# Shaping a nanobody against a tetratricopeptide repeat protein

A tyrosine, set in a helix right beside an isoleucine, is the landmark of the site studied here. It belongs to our target, a tetratricopeptide repeat protein from Orientia tsutsugamushi, possibly represented by just one domain. The binder is a nanobody (VHH). Nothing here has been measured: the structures and all changes in binding come from computation.

Target sequence: MFKYRPDFLDAYNNKGTALYILEQYQDAIENFDFDIKYQPDFSDAYNNKGIALNKLRQHQEAVESCNLAIKYDSDNVYAYQLANELAKKIKKSNLRIITD

Starting nanobody: QVQLVESGGGLVQAGGSLRLSCAASGFIDNILLMRWYRQAPGKEREWVAAILWATGNTYYADSVKGRFTISRDNAKNTVYLQMNSLKPEDTAVYYCNVLLQSRGGSILDYWGQGTQVTVSA

The two are predicted to dock like this:
Amino acid sequence: MFKYRPDFLDAYNNKGTALYILEQYQDAIENFDFDIKYQPDFSDAYNNKGIALNKLRQHQEAVESCNLAIKYDSDNVYAYQLANELAKKIKKSNLRIITD
Amino acid sequence: QVQLVESGGGLVQAGGSLRLSCAASGFIDNILLMRWYRQAPGKEREWVAAILWATGNTYYADSVKGRFTISRDNAKNTVYLQMNSLKPEDTAVYYCNVLLQSRGGSILDYWGQGTQVTVSA
């Protein structure tokens, strides 16, 4: 795991992305939530939140975020990739998957 | 959509050297960084080294500092790991990772299939 590296934050313009790179996933999610607050239909922010939630093994919340990413842009191919990965991790016992 | 191909693994005696390569291919947009991880049998995957694509800055886990060097060839979307003074404890499957960002801002996190490094006493 990376230790905190301020030069990562300086090198990237989006703070949530920089925090994700530093593997500070909860802090990254807070910043993606800020992006969503200012643009509630921002498909890529929901996808990024879902990816970070998946890293924290919060798979149900990741599915919810992924579904919103697809809702706000049904052509967001990256959200379908995330959905496929989540399906593999959860073994589909109680997870609804939007991958077909 | 993006494929990572690691190569250069093998069997080497303690004290020896290996150089790993990882080439990213397919639809590659804005690379944020490339990283090496490793996973020894029965252990969790651990980070080894990283290189920021925008700056070329390099970072290392404490266990490999001074022995391993990460480098890149931007034109080939390729990262290298020079591993010197290898120890039996370095035995692991080594994985390449690339972090990309789409034009819309989505983060894309791709992994290679891994290459085995075995260091015998």

Numbering runs sequentially along each chain, without an antibody scheme. Substitutions are always in the binder, and each design is compared with the best so far, called the reference.

## 1. What does S106I do?

Ser106 lies in CDR3, with no assignable contacts because the starting nanobody has no reliable placement on the target. With isoleucine, predicted binding is reduced. The placement remains uncertain, so contacts cannot explain why.

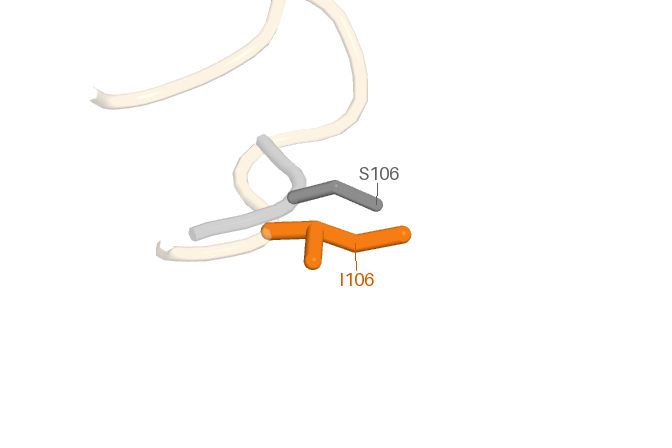
S106I, with the old binder laid onto the new pose, the old side chain gray and the new one orange; target residues, blue in these close-ups, are too distant to appear. The close-ups each come from a single predicted structure, whose polar contacts are dashed; the text counts only contacts that most of the models share.

## 2. How does N57Y fare?

Asn57, in CDR2, likewise has no known partner. The tyrosine design underperforms in silico. It too lacks a dependable pose to interpret, and the starting sequence remains the reference.

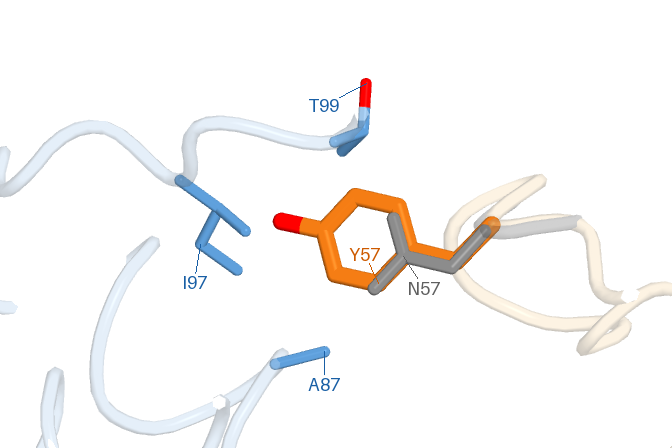
N57Y, with the old binder laid onto the new pose, shown with target Ala87, Ile97 and Thr99.

## 3. What follows from L52P?

Leu52 is another CDR2 residue without defined contacts. Predicted affinity rises sharply with proline, and this design becomes the reference. The nanobody now takes a definite position, with Pro52 against target Phe8. Proline offers an aromatic ring a compact nonpolar surface and restricts its own backbone, so it may both fit this patch and steady the loop.

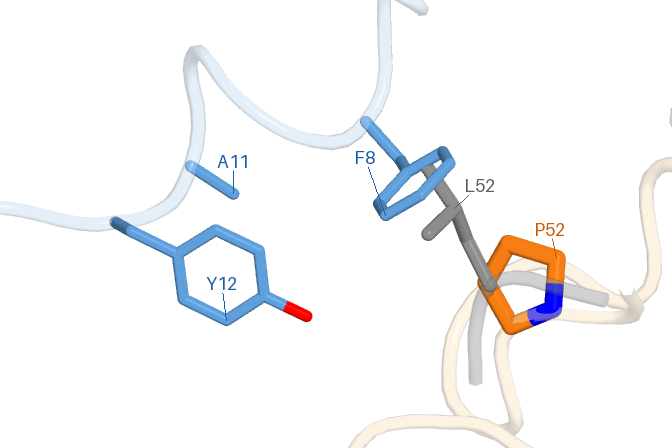
L52P with target Phe8, Ala11 and Tyr12.

## 4. What comes of I107L?

Ile107, in CDR3, rests against target Thr17, Tyr20 and Asn48, and its backbone hydrogen-bonds to Asn48. Predicted binding is improved with leucine, which is carried forward.

Leu107 keeps those contacts and adds a backbone hydrogen bond to target Asn47. Binder Ser106 trades its hydrogen bond to Asn47 for packing and gains a backbone bond to target Asp44. Binder Leu100 reaches target Tyr78, although minor rearrangements cost packing on target Pro6 and Tyr20 elsewhere. Leucine branches farther from the backbone than isoleucine, which may let the loop settle more comfortably.

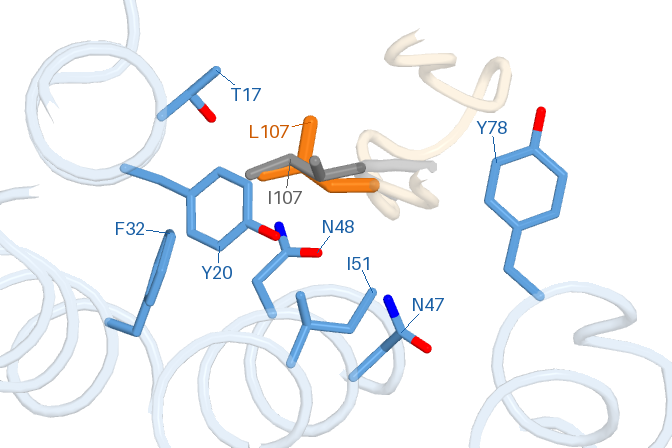
I107L among target Thr17, Tyr20, Asn47 and Asn48.

## 5. What happens with L99R?

Leu99, in CDR3, lies against target Tyr20 and Ile21. With arginine, the nanobody is far less likely to bind, by the model, and it can no longer be placed reliably. A long, charged side chain is probably a poor partner for this nonpolar patch.

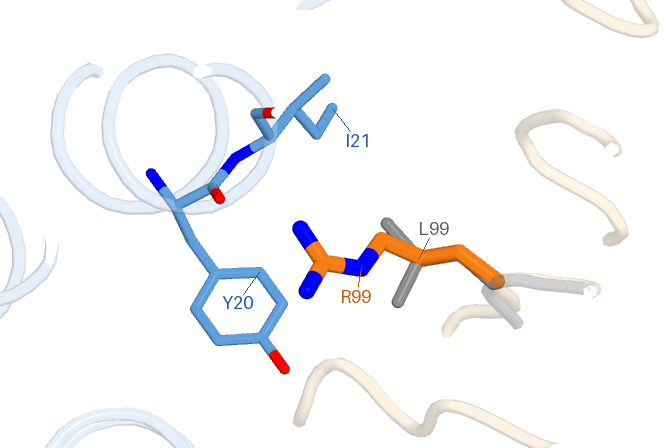
L99R, laid onto the reference pose, with target Tyr20 and Ile21.

## 6. What about L99V?

Here valine replaces the same leucine that covers target Tyr20 and Ile21. Predicted binding is essentially unchanged, and the reference keeps Leu99. Val99 only grazes Tyr20, while binder Tyr37 gains contact with target Glu23. Staying nonpolar seems to matter more here than covering the whole patch, though the new contact may compensate.

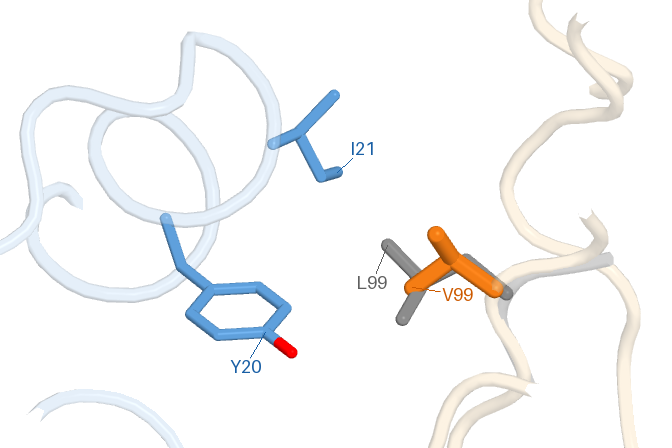
L99V beside target Tyr20 and Ile21.

## 7. How does N30S/Y59D/L108Q/D109E fare?

Asn30, in CDR1, has no stable partner, while Tyr59, in CDR2, touches target Phe2, Arg5 and Phe8. In CDR3, Leu108 contacts target Tyr78 and Gln81, and Asp109 hydrogen-bonds to target Tyr20 and forms a salt bridge with Lys55. The combination outperforms in silico and becomes the reference.

Ser30 still has no stable partner. Asp59 gives up Arg5 and Phe8 but stays against Phe2 and hydrogen-bonds to its backbone. Gln108 retains only Tyr78, and Glu109 keeps aspartate's interactions. This comparison alone cannot assign the credit to any one substitution.

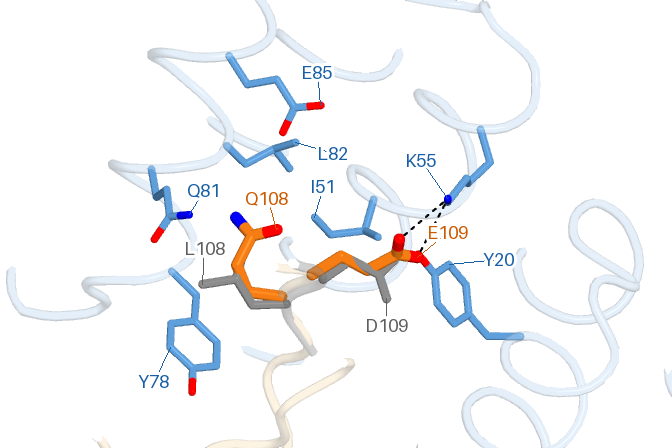
L108Q/D109E with target Tyr20, Lys55, Tyr78 and Gln81.

## 8. What does L107Y do?

Leu107 nestles against target Thr17, Tyr20 and Asn48, with backbone bonds to Asn47 and Asn48. Predicted affinity falls with tyrosine, so leucine stays. Tyr107 keeps all these contacts, reaches target Phe32 and Ile51, and hydrogen-bonds to the backbone of Asn48. The contacts do not explain the decline, though the bulky ring may fit with some strain.

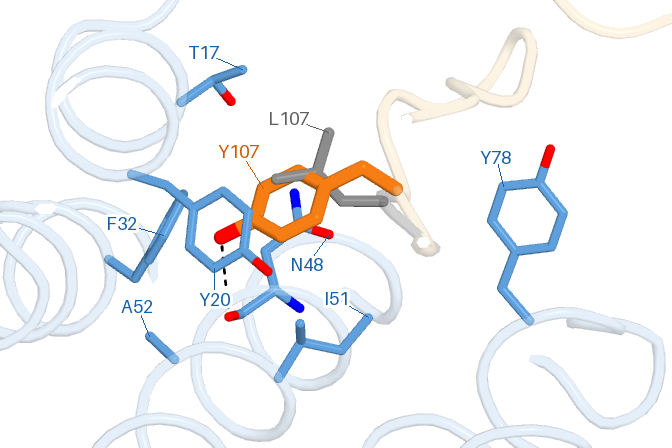
L107Y among target Thr17, Tyr20, Phe32, Asn48 and Ile51.

## 9. What is the effect of S106R?

Ser106 hydrogen-bonds to target Asp44 and Asn76, adds a backbone bond to Asp44, and sits against Asp44, Asn47 and Tyr78. Arginine is predicted to be deleterious and is not kept.

Arg106 forms salt bridges with target Asp44 and Asp73, but serine's hydrogen bonds go and the pose shifts. Binder Glu109 and Tyr110 pick up target Tyr78, while binder Leu33 and Trp47 lose target Phe2 and Met1. Complementary charge apparently cannot make up for displacing a small, well-fitted residue.

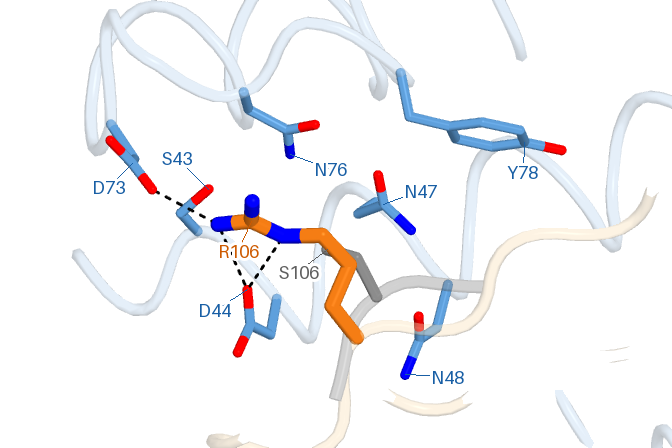
S106R with target Asp44, Asn47, Asp73 and Asn76.

## 10. What comes of D29I/T55N/S106R/L107I?

Asp29, in CDR1, touches and hydrogen-bonds to target Tyr78, and Thr55, in CDR2, rests on target Phe8. Ser106 and Leu107 hold CDR3 against target Asp44, Asn47 and Asn48. Predicted binding is reduced, leaving the reference in place.

Ile29 and Asn55 have no lasting contacts. Arg106 pairs with target Asp73, Ile107 adds target Ile51, and the pose shifts. S106R is unfavorable alone and leucine has already beaten isoleucine at 107, so both are suspects, but the shares cannot be separated.

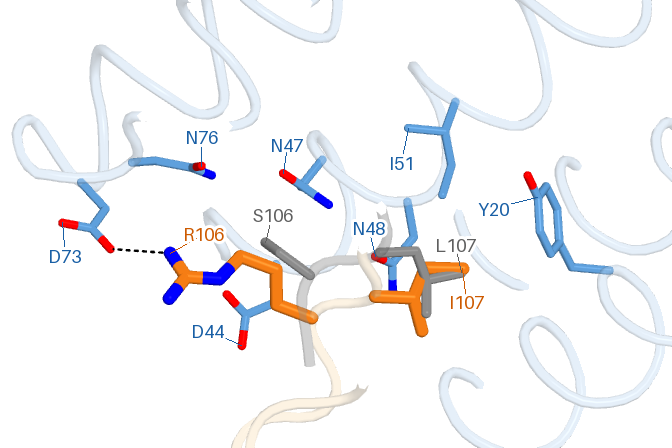
L107I and S106R with target Tyr20, Asp44, Asn48, Ile51 and Asp73.

## 11. What happens with E109D?

Glu109 hydrogen-bonds to target Tyr20 and pairs with Lys55. Restoring aspartate lowers predicted affinity, so glutamate stays. Asp109 makes the same interactions, so any advantage of glutamate may lie in the easier geometry its extra methylene allows. The result suggests that D109E contributes to the gain in design 7.

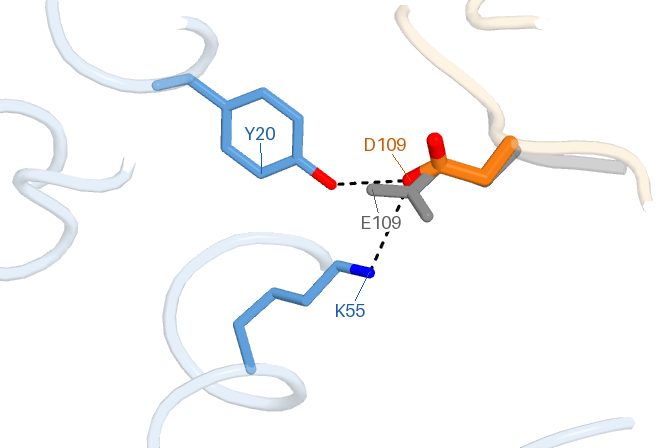
E109D with target Tyr20 and Lys55.

## 12. How does G105L fare?

Gly105, in CDR3, hydrogen-bonds through its backbone to target Asn48. The leucine design underperforms in silico and is set aside. Leu105 keeps that bond and touches target Asn13, but binder Leu33 and Ala50 lose target Phe2, and binder Trp47 loses Met1. Adding a side chain here may nudge the nanobody off the target's N-terminus.

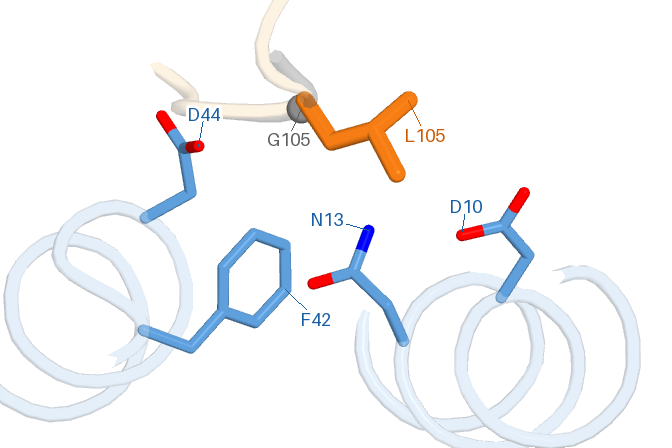
G105L near target Asp10, Asn13, Phe42 and Asp44.

## 13. What follows from L107A?

Alanine replaces the leucine that fills the space by target Thr17, Tyr20 and Asn48. The result is less likely to bind, by the model, and the reference stands. The backbone bonds survive, and binder Gly105 gains one to target Asn13, but the side-chain packing disappears, along with binder contacts on target Met1 and Phe2. A methyl group is probably too small to seat the loop.

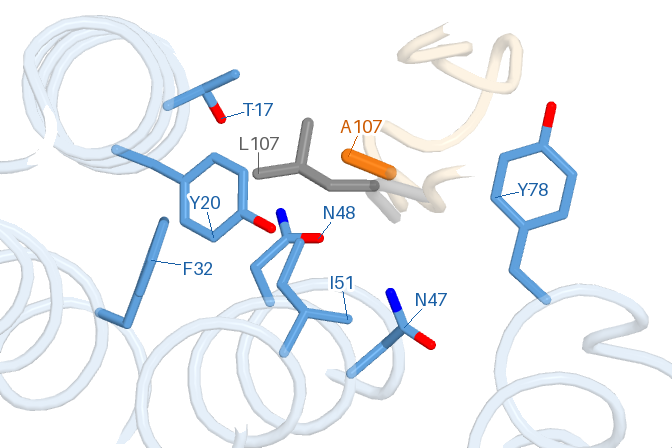
L107A among target Thr17, Tyr20, Asn47 and Asn48.

## 14. What does S106W do?

Tryptophan takes the place of the serine bonded to target Asp44 and Asn76. Predicted affinity falls steeply, and serine stays. Trp106 touches Asp44, Asn47 and Asn76 and hydrogen-bonds to Asn76, but the bonds to Asp44 vanish. As with arginine, binder Asp29 loses its bond to target Tyr78, and Leu33 and Trp47 lose their hold on the target's N-terminus. This polar niche seems to have little room for bulk.

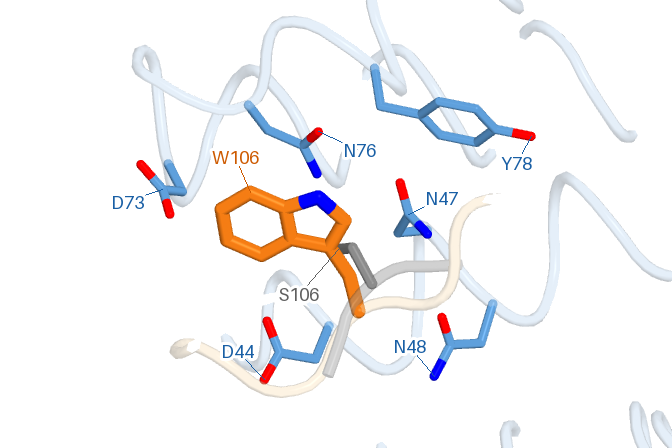
S106W with target Asp44, Asn47, Asn76 and Tyr78.

## 15. What comes of P52L/G104P/L107P/Q108L?

Pro52 rests on target Phe2 and Phe8, and Gly104, in CDR3, just brushes target Phe42 and Asp44. Leu107 bonds through its backbone to target Asn47 and Asn48, while Gln108 touches Tyr78. The set is predicted to be strongly deleterious and is dropped.

No dependable pose remains. Reverting Pro52 undoes an earlier large gain, and proline at 107 has no backbone amide hydrogen to donate. Either could matter, but no single substitution is isolated.

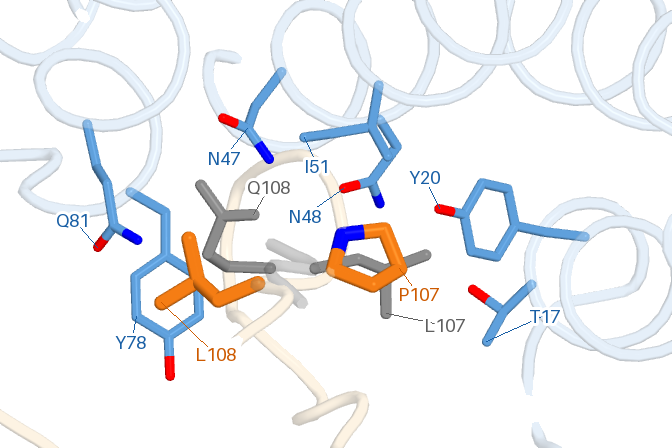
L107P and Q108L, laid onto the reference pose, with target Tyr20, Asn47, Asn48, Tyr78 and Gln81.

## 16. What is the effect of L107R?

Arginine replaces the leucine tucked against target Thr17, Tyr20 and Asn48. Predicted binding is greatly reduced, and the model cannot settle on a placement. Forcing a long, charged group into this uncharged pocket is the likely cause.

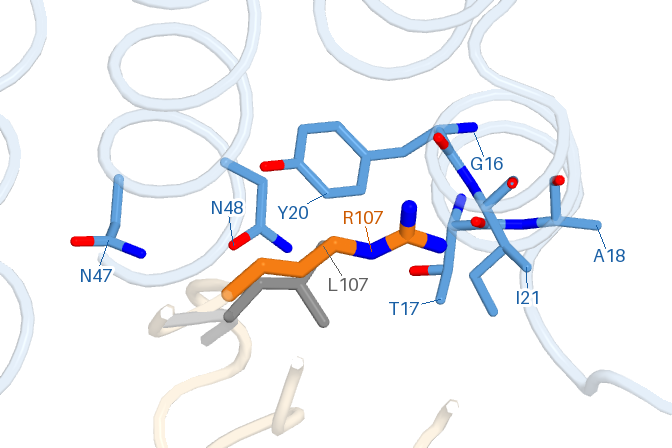
L107R, laid onto the reference pose, with target Thr17, Tyr20, Ile21 and Asn48.

## What this target wants from a binder

Design 7 is the best overall, carrying N30S/L52P/Y59D/I107L/L108Q/D109E. It has a confidently modelled interface and far outperforms the start in silico.

Final nanobody: QVQLVESGGGLVQAGGSLRLSCAASGFIDSILLMRWYRQAPGKEREWVAAIPWATGNTDYADSVKGRFTISRDNAKNTVYLQMNSLKPEDTAVYYCNVLLQSRGGSLQEYWGQGTQVTVSA

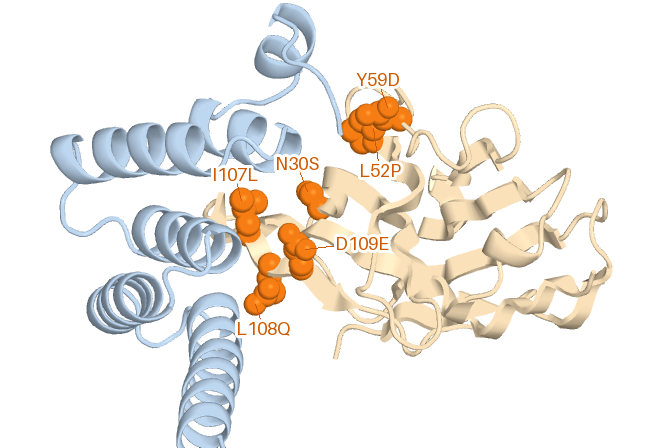
The final complex, with the target pale blue, the binder pale orange and side chains that differ from the start as orange spheres.

The predictions favor a binder that holds two regions at once. Near the target's N-terminus, Phe2 and Phe8 suit proline at binder position 52, supported by Leu33, Ala50 and Thr55, with framework Trp47 on target Met1.

Along the helices, CDR3 lays its backbone against target Asp44, Asn47 and Asn48. Here the predictions favor glycine at 105, a small hydrogen-bonding serine at 106 and leucine at 107, beside target Tyr20. Position 99 takes a nonpolar side chain, either leucine or valine, and position 109 prefers glutamate for reaching target Tyr20 and Lys55.

The predictions argue against arginine at 99 or 107, bulk at 105 or 106, and a side chain at 107 much smaller or larger than leucine. Extra local contacts are no guarantee of better predicted binding, especially when they cost the grip on the target's N-terminus.